Scientist: The starting design is an antibody Fv against a winged helix-turn-helix transcriptional regulator from Luteolibacter, with each chain numbered sequentially.

Target: MSGTKTRLRAGLKEQGKALAGARKPLALGHPVRWALIREVAFHGPLPVKELAQRLGVDRPALSSHLPQLLECGIVAVFPDPGGDARRRCIGLSESATCHQNGHGLEVDFGELVVRFGEKGE

Starting design: VH: EVKLVESGGGLVQPGGSLRLSCATSGFTFNNFNMAWVRQPPGKALEWLAFIMNPNNGGTTDYSASVKGRFTISRDNSQSILYLQMNTLRAEDSATYYCARFVVKLQALAYWGQGTLVTVSA VL: QVLMTQTPLSLPVSLGDQASISCRSSQSLLDEFGDNQLEWYLQKPGQSPKLLIYKASNRASGVPDRFSGSGSGTDFTLKISRVEAEDLGVYYCFQNLYSPWTFGGGTKLEIK

Computed backbone of the complex, before any changes:
Amino acid sequence: MSGTKTRLRAGLKEQGKALAGARKPLALGHPVRWALIREVAFHGPLPVKELAQRLGVDRPALSSHLPQLLECGIVAVFPDPGGDARRRCIGLSESATCHQNGHGLEVDFGELVVRFGEKGE
Amino acid sequence: EVKLVESGGGLVQPGGSLRLSCATSGFTFNNFNMAWVRQPPGKALEWLAFIMNPNNGGTTDYSASVKGRFTISRDNSQSILYLQMNTLRAEDSATYYCARFVVKLQALAYWGQGTLVTVSA
Amino acid sequence: QVLMTQTPLSLPVSLGDQASISCRSSQSLLDEFGDNQLEWYLQKPGQSPKLLIYKASNRASGVPDRFSGSGSGTDFTLKISRVEAEDLGVYYCFQNLYSPWTFGGGTKLEIK
Repeated sequence: MSGTKTRLRAGLKEQGKALAGARKPLALGHPVRWALIREVAFHGPLPVKELAQRLGVDRPALSSHLPQLLECGIVAVFPDPGGDARRRCIGLSESATCHQNGHGLEVDFGELVVRFGEKGE
Repeated sequence: EVKLVESGGGLVQPGGSLRLSCATSGFTFNNFNMAWVRQPPGKALEWLAFIMNPNNGGTTDYSASVKGRFTISRDNSQSILYLQMNTLRAEDSATYYCARFVVKLQALAYWGQGTLVTVSA
Repeated sequence: QVLMTQTPLSLPVSLGDQASISCRSSQSLLDEFGDNQLEWYLQKPGQSPKLLIYKASNRASGVPDRFSGSGSGTDFTLKISRVEAEDLGVYYCFQNLYSPWTFGGGTKLEIK
């Protein structure tokens, strides 16, 4: 874990559905994927190249993580407003809801709520 | 049931202004990107503007034909999409549609029934 | 601006015929994720447009399997294997990869 407070909540009803519901928590279980979600939660949708630059990872390394986040529906591909050719942006899923509060930034994915700590610390 | 209902169309003189509304229901408006598309009588469809949901930055984009004259906006508390149209011209006469962009499909999957705008001296 | 050229402009058919509509873009619509950002819409007389096909070849929910989309890059085709009366109207292709997003000029499918 990156030292940012991480809180995972599994909202499971049955054992069979437990395995399906665990895909979102498991997708968060890597420093690069966690940092990506945090970046787009605070800054909105970003092109893959810009995300790689902000996270300090090379583009192929970042791109190898995207299928896991896209497939489980934590992030989605968005149009790049203002027309950078052939580029798309990565942002939070349409089903996600952000709340800034006294505990930090909370992102509600439905079956999972993630709390990023307060800015800085 | 997803529902989009445009209103505010009518007859207006060249150089005038008009604000169109799109009342929405049956979905969580704040989670979705929205667009305006128009169709002059007997002619092809023309995309005009796009606005992202607030959790993903709320950014906008416009076609060259309306940029600087039209403003897309949204009232997320009332679930209403707007198009402010200023400096209207005869070529702006059209049926105006609001549409919901569905990110998973990368497509305009839901459309309203349209409202007619006629710009005539 | 990406130009979207549809042919034919008008396509008269008999019910039960096979129909084919072409759309060509001035730029490749293949995005960096390997998807072709090309859609097909049908506008029936007096109605709003309805999504038929997204990402060149995927049918939207509720669209009959007699509709199929194909193509990649700059050349795309919509096929209707057996035209029914409810299929009549104007078909538009649309790209949303390059701003401004652009529609084709439309193809009117009508009875002979």

How does it sit?

Colleague: The structures are models, so every binding effect here is a prediction too. The heavy chain covers target Phe78, Pro79 and Pro81 and reaches Glu94. The light chain surrounds the target loop bearing Arg86 and Arg88, and lays its Phe33 against target Val77, Arg88 and Ile90.

Scientist: Is light-chain S99T bad news for binding?

Colleague: Neither good nor bad, by prediction. This CDR-L3 serine only grazes target Gly83, and threonine similarly grazes Pro81 and Gly82. The starting design remains the running best.

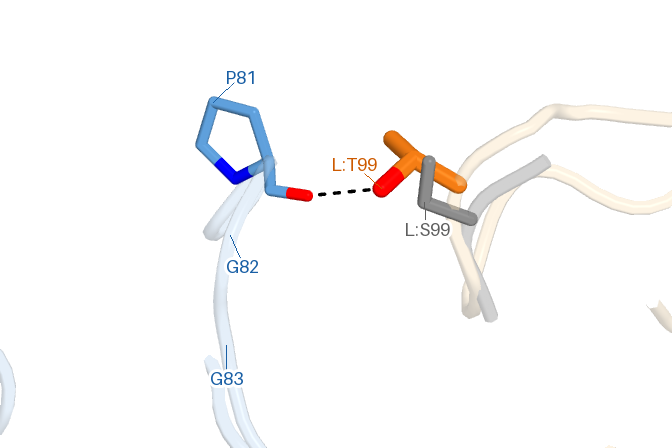
Light-chain S99T near target Pro81, Gly82 and Gly83, with the old side chain gray, the new one orange and target residues blue. Throughout, dashed lines are the polar contacts of just the one model drawn; the text follows the consensus of the predictions, so the two can differ.

Scientist: Tell me if heavy-chain F50L+F101N compromises binding.

Colleague: Yes, severely, in the prediction. Both phenylalanines, in CDR-H2 and CDR-H3, rest on target Pro79, and the variant cannot be placed reliably. Aromatic rings stack well against proline, so removing both may dismantle that patch.

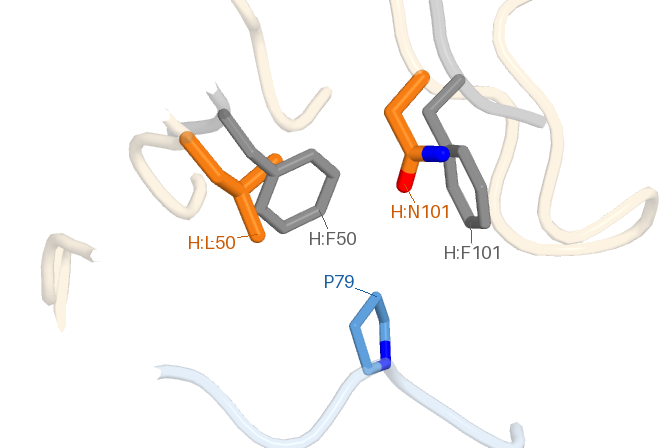
Heavy-chain F50L+F101N with target Pro79.

Scientist: Where does light-chain S99Q stand relative to the running best?

Colleague: Level in predicted binding. The longer glutamine hydrogen-bonds to the backbone of target Asp80, but heavy-chain Asp61 loses its bond to the target Gly82 backbone. The two may cancel.

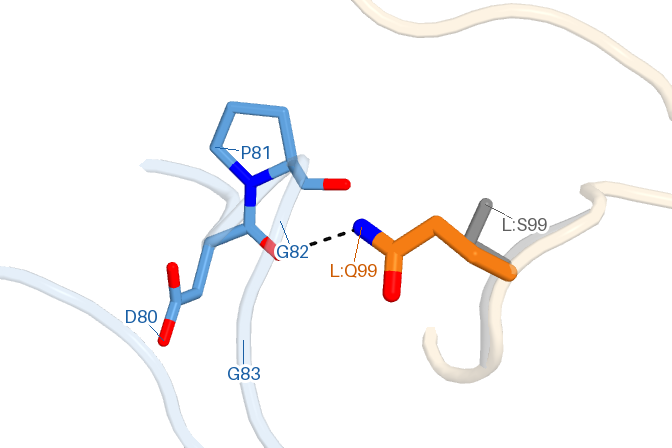
Light-chain S99Q beside target Asp80, Pro81, Gly82 and Gly83.

Scientist: Would light-chain L30D be preferred for engaging the target?

Colleague: No, neither version is predicted to bind better. Leucine and aspartate at this CDR-L1 position both just skim target Arg86, and the new charge forms no salt bridge.

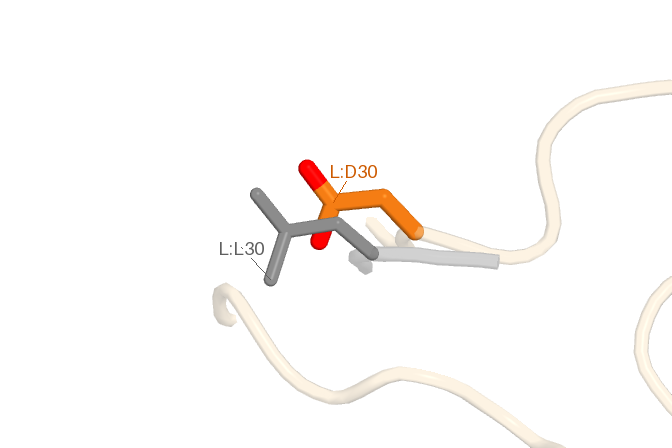
Light-chain L30D, with no target residue close enough to draw.

Scientist: Does light-chain F33P bring about stronger binding?

Colleague: No, predicted binding weakens greatly. Phenylalanine lies across target Val77, Arg88 and Ile90, whereas the proline variant finds no dependable pose. Proline removes a broad hydrophobic surface and may also distort CDR-L1.

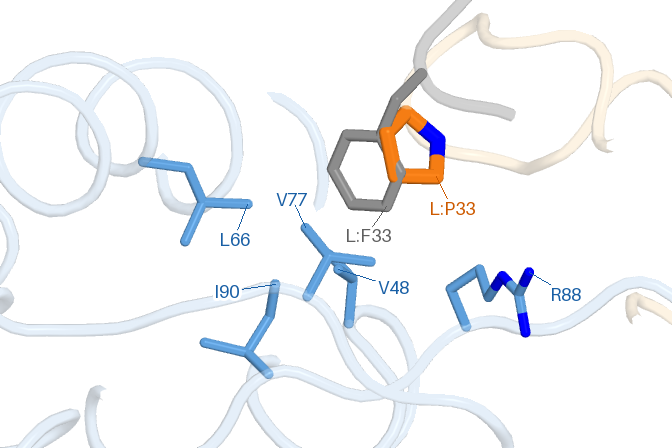
Light-chain F33P with target Val48, Leu66, Val77, Arg88 and Ile90.

Scientist: Would heavy-chain F50L alone bind more weakly or more strongly?

Colleague: Roughly equally, the models suggest. Leucine gives up steady contact with target Pro79, and heavy-chain Met52 leaves target Pro45. Since that is tolerated, the earlier collapse probably comes from F101N or from losing both rings together.

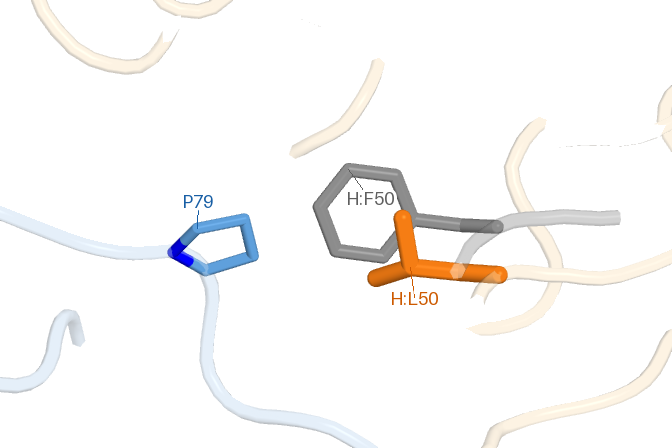
Heavy-chain F50L with target Pro79.

Scientist: Is heavy-chain N56K + light-chain F33L bad news?

Colleague: Yes, binding is predicted to fall. In CDR-H2, lysine keeps the contacts with target Pro45 and Phe78 and touches Leu92, but loses asparagine's hydrogen bond to the Leu92 backbone. The leucine retains only target Val77 from the phenylalanine's patch. Either loss could be responsible.

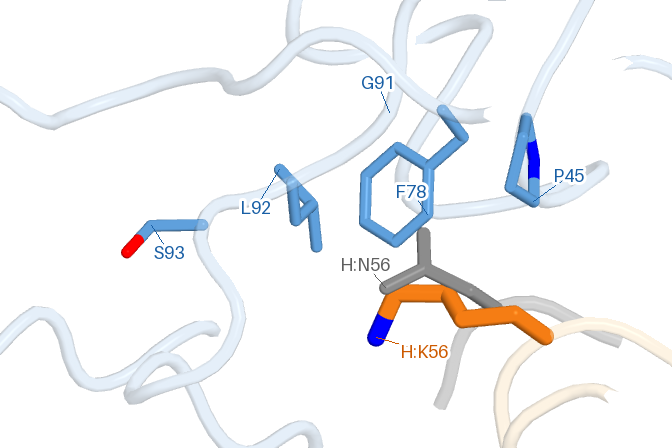
Heavy-chain N56K among target Pro45, Phe78, Gly91, Leu92 and Ser93.

Scientist: Tell me if heavy-chain V102R compromises binding.

Colleague: Yes, predicted binding drops sharply. The valine hardly touches target Glu94, and the arginine variant has no trustworthy pose, despite the complementary charge. Contacts don't explain this; perhaps arginine disturbs the shape of CDR-H3.

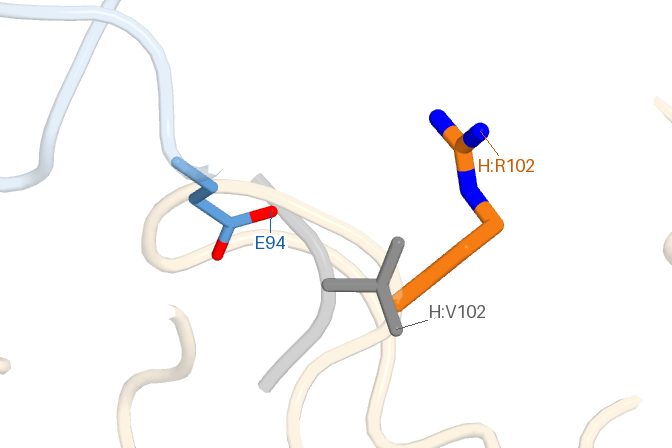
Heavy-chain V102R near target Glu94, with the variant laid onto the earlier design's pose.

Scientist: Where does heavy-chain V103Y stand?

Colleague: Far behind the running best in predicted binding. Valine sits against target Phe78 and Glu94, and its backbone hydrogen-bonds to Glu94. With tyrosine, no convincing placement emerges, plausibly because the ring is too bulky.

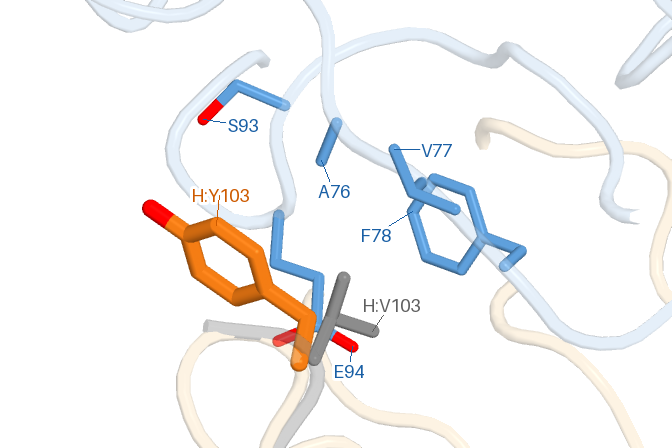
Heavy-chain V103Y with target Ala76, Val77, Phe78, Ser93 and Glu94.

Scientist: Would heavy-chain F50Y be preferred?

Colleague: No, the two are expected to bind alike. Tyrosine preserves the ring contact with target Pro79. Light-chain Glu32 gains a backbone hydrogen bond with target Arg86, to no evident benefit.

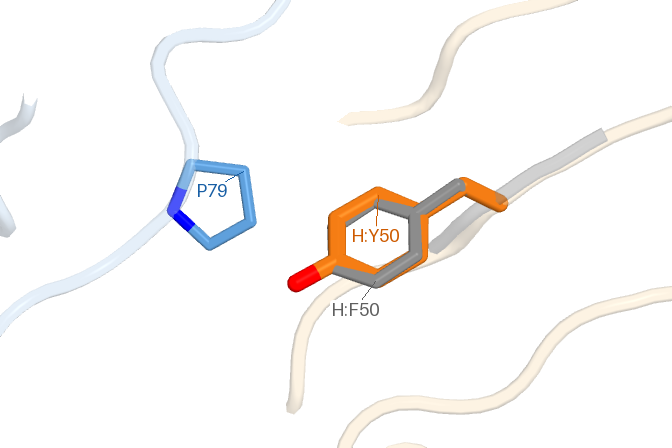
Heavy-chain F50Y against target Pro79.

Scientist: Does heavy-chain F32K + light-chain E32D bring about stronger binding?

Colleague: Yes, stronger binding is predicted, and this becomes the running best. In CDR-H1, lysine only brushes target Glu94, where phenylalanine makes firm contact. In CDR-L1, the shorter aspartate gives up a salt bridge with target Arg59, settles against Arg87 and keeps the bond to the Arg88 backbone. Heavy-chain Asn55 also leaves target Cys98, and heavy-chain Val103 loses its backbone bond. Better charge matching near Glu94 or a snugger fit to the arginine loop might outweigh those losses, but neither change is tested alone.

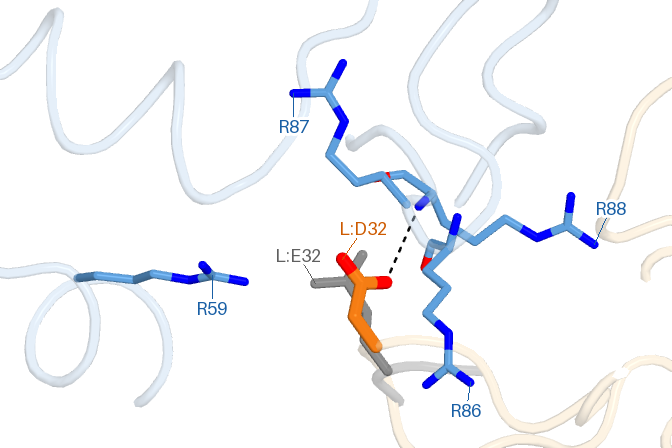
Light-chain E32D with target Arg59, Arg86, Arg87 and Arg88.

Scientist: Would heavy-chain N53W bind more weakly or more strongly than that design?

Colleague: Probably neither; the predictions are about equal. Asparagine grazes target Phe78, while tryptophan presses on Phe78 and Leu92. Other contacts shift both ways: heavy-chain Val103 regains its bond to target Glu94, for instance, but heavy-chain Asn56 leaves target Phe78. The ring seems to redistribute contact in CDR-H2.

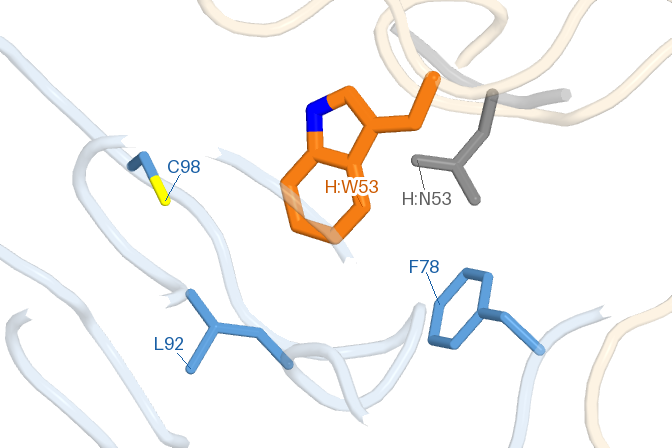
Heavy-chain N53W with target Phe78, Leu92 and Cys98.

Scientist: Is light-chain D31E bad news?

Colleague: Neither good nor bad for predicted binding. Glutamate still lies against target Arg88 but lacks aspartate's salt bridge to it, and light-chain Phe33 loses target Leu66. That bridge appears dispensable.

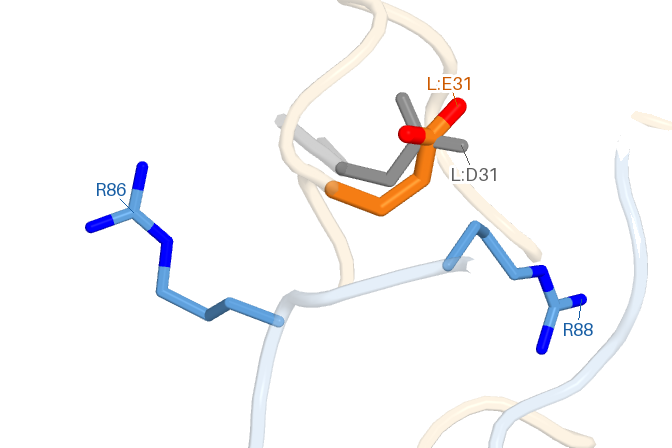
Light-chain D31E near target Arg86 and Arg88.

Scientist: Tell me if heavy-chain N56T + light-chain L97W compromises binding.

Colleague: Yes, modelled binding is weaker. Threonine keeps target Pro45 but loses Phe78 and the Leu92 backbone bond. In CDR-L3, tryptophan extends leucine's contact with target Arg86 to Arg87 and Arg88, while light-chain Asp31 stops packing there. Both trials replacing heavy-chain Asn56 lose its bond and fare worse, which suggests it matters, though each includes another change.

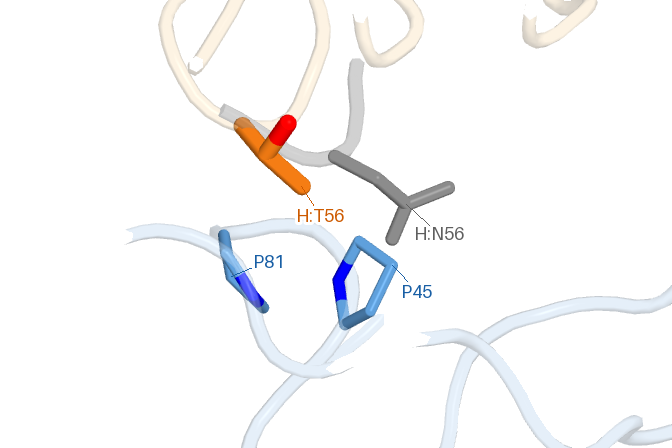
Heavy-chain N56T near target Pro45 and Pro81, with the old binder laid onto the new pose.

Scientist: Where does heavy-chain N33S stand?

Colleague: Ahead in predicted binding, so it is carried forward. In the running best, this CDR-H1 asparagine just skims target Phe78 and Glu94. Serine skims only Glu94, and heavy-chain Thr59 now meets target Pro81. A smaller residue may let the heavy chain settle better, though that Thr59 contact also appears with N53W and in the N56T pair without improvement.

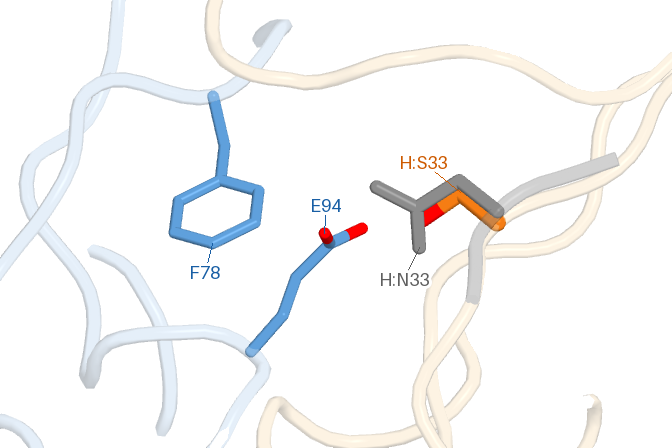
Heavy-chain N33S near target Phe78 and Glu94.

Scientist: Would heavy-chain F101W+K104S be preferred?

Colleague: No, predicted binding is about the same. Tryptophan takes over phenylalanine's contact with target Pro79, and neither lysine nor serine at 104 engages the target steadily. The running best stays.

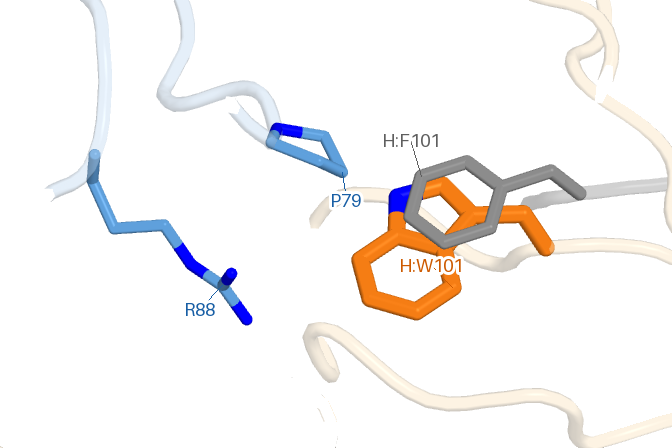
Heavy-chain F101W with target Pro79 and Arg88.

Scientist: Which design is best overall?

Colleague: The one with heavy-chain F32K+N33S and light-chain E32D. It is predicted to bind far better than the start, with moderate confidence in the interface.

Final design: VH: EVKLVESGGGLVQPGGSLRLSCATSGFTFNNKSMAWVRQPPGKALEWLAFIMNPNNGGTTDYSASVKGRFTISRDNSQSILYLQMNTLRAEDSATYYCARFVVKLQALAYWGQGTLVTVSA VL: QVLMTQTPLSLPVSLGDQASISCRSSQSLLDDFGDNQLEWYLQKPGQSPKLLIYKASNRASGVPDRFSGSGSGTDFTLKISRVEAEDLGVYYCFQNLYSPWTFGGGTKLEIK

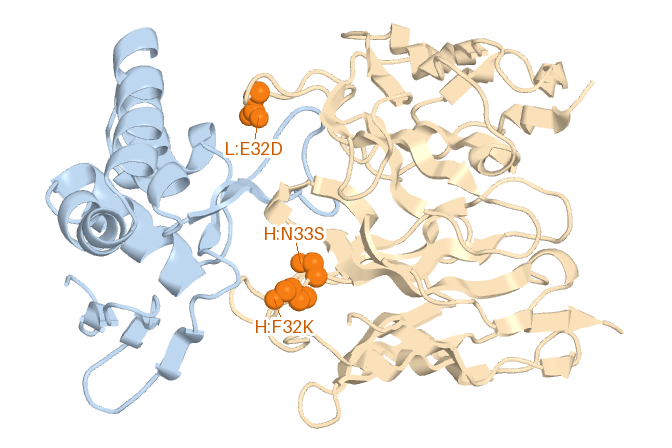
The whole final complex, with the target pale blue, the binder pale orange and side chains that differ from the start as orange spheres.

Scientist: What does this target want from a binder?

Colleague: The predictions favor covering its exposed strand and prolines while cradling Arg88. On the heavy chain, that means an aromatic ring at 101 for target Pro79, compact valines at 102 and 103, a small serine at 33, and probably Asn56 for the target Leu92 backbone. On the light chain, they favor Phe33 over target Val48, Leu66, Val77 and Ile90. Light-chain Gln37 and Asn96 and heavy-chain Gln106 hydrogen-bond to target Arg88, though none is varied. Heavy-chain Lys32 and light-chain Asp32 are favored as a pair.

Light-chain 30, 31 and 99 and heavy-chain 50 and 53 tolerate the changes tried, without predicted gain. The models argue against bulky residues at heavy-chain 102 or 103, proline at light-chain 33, and stripping both heavy-chain rings from target Pro79.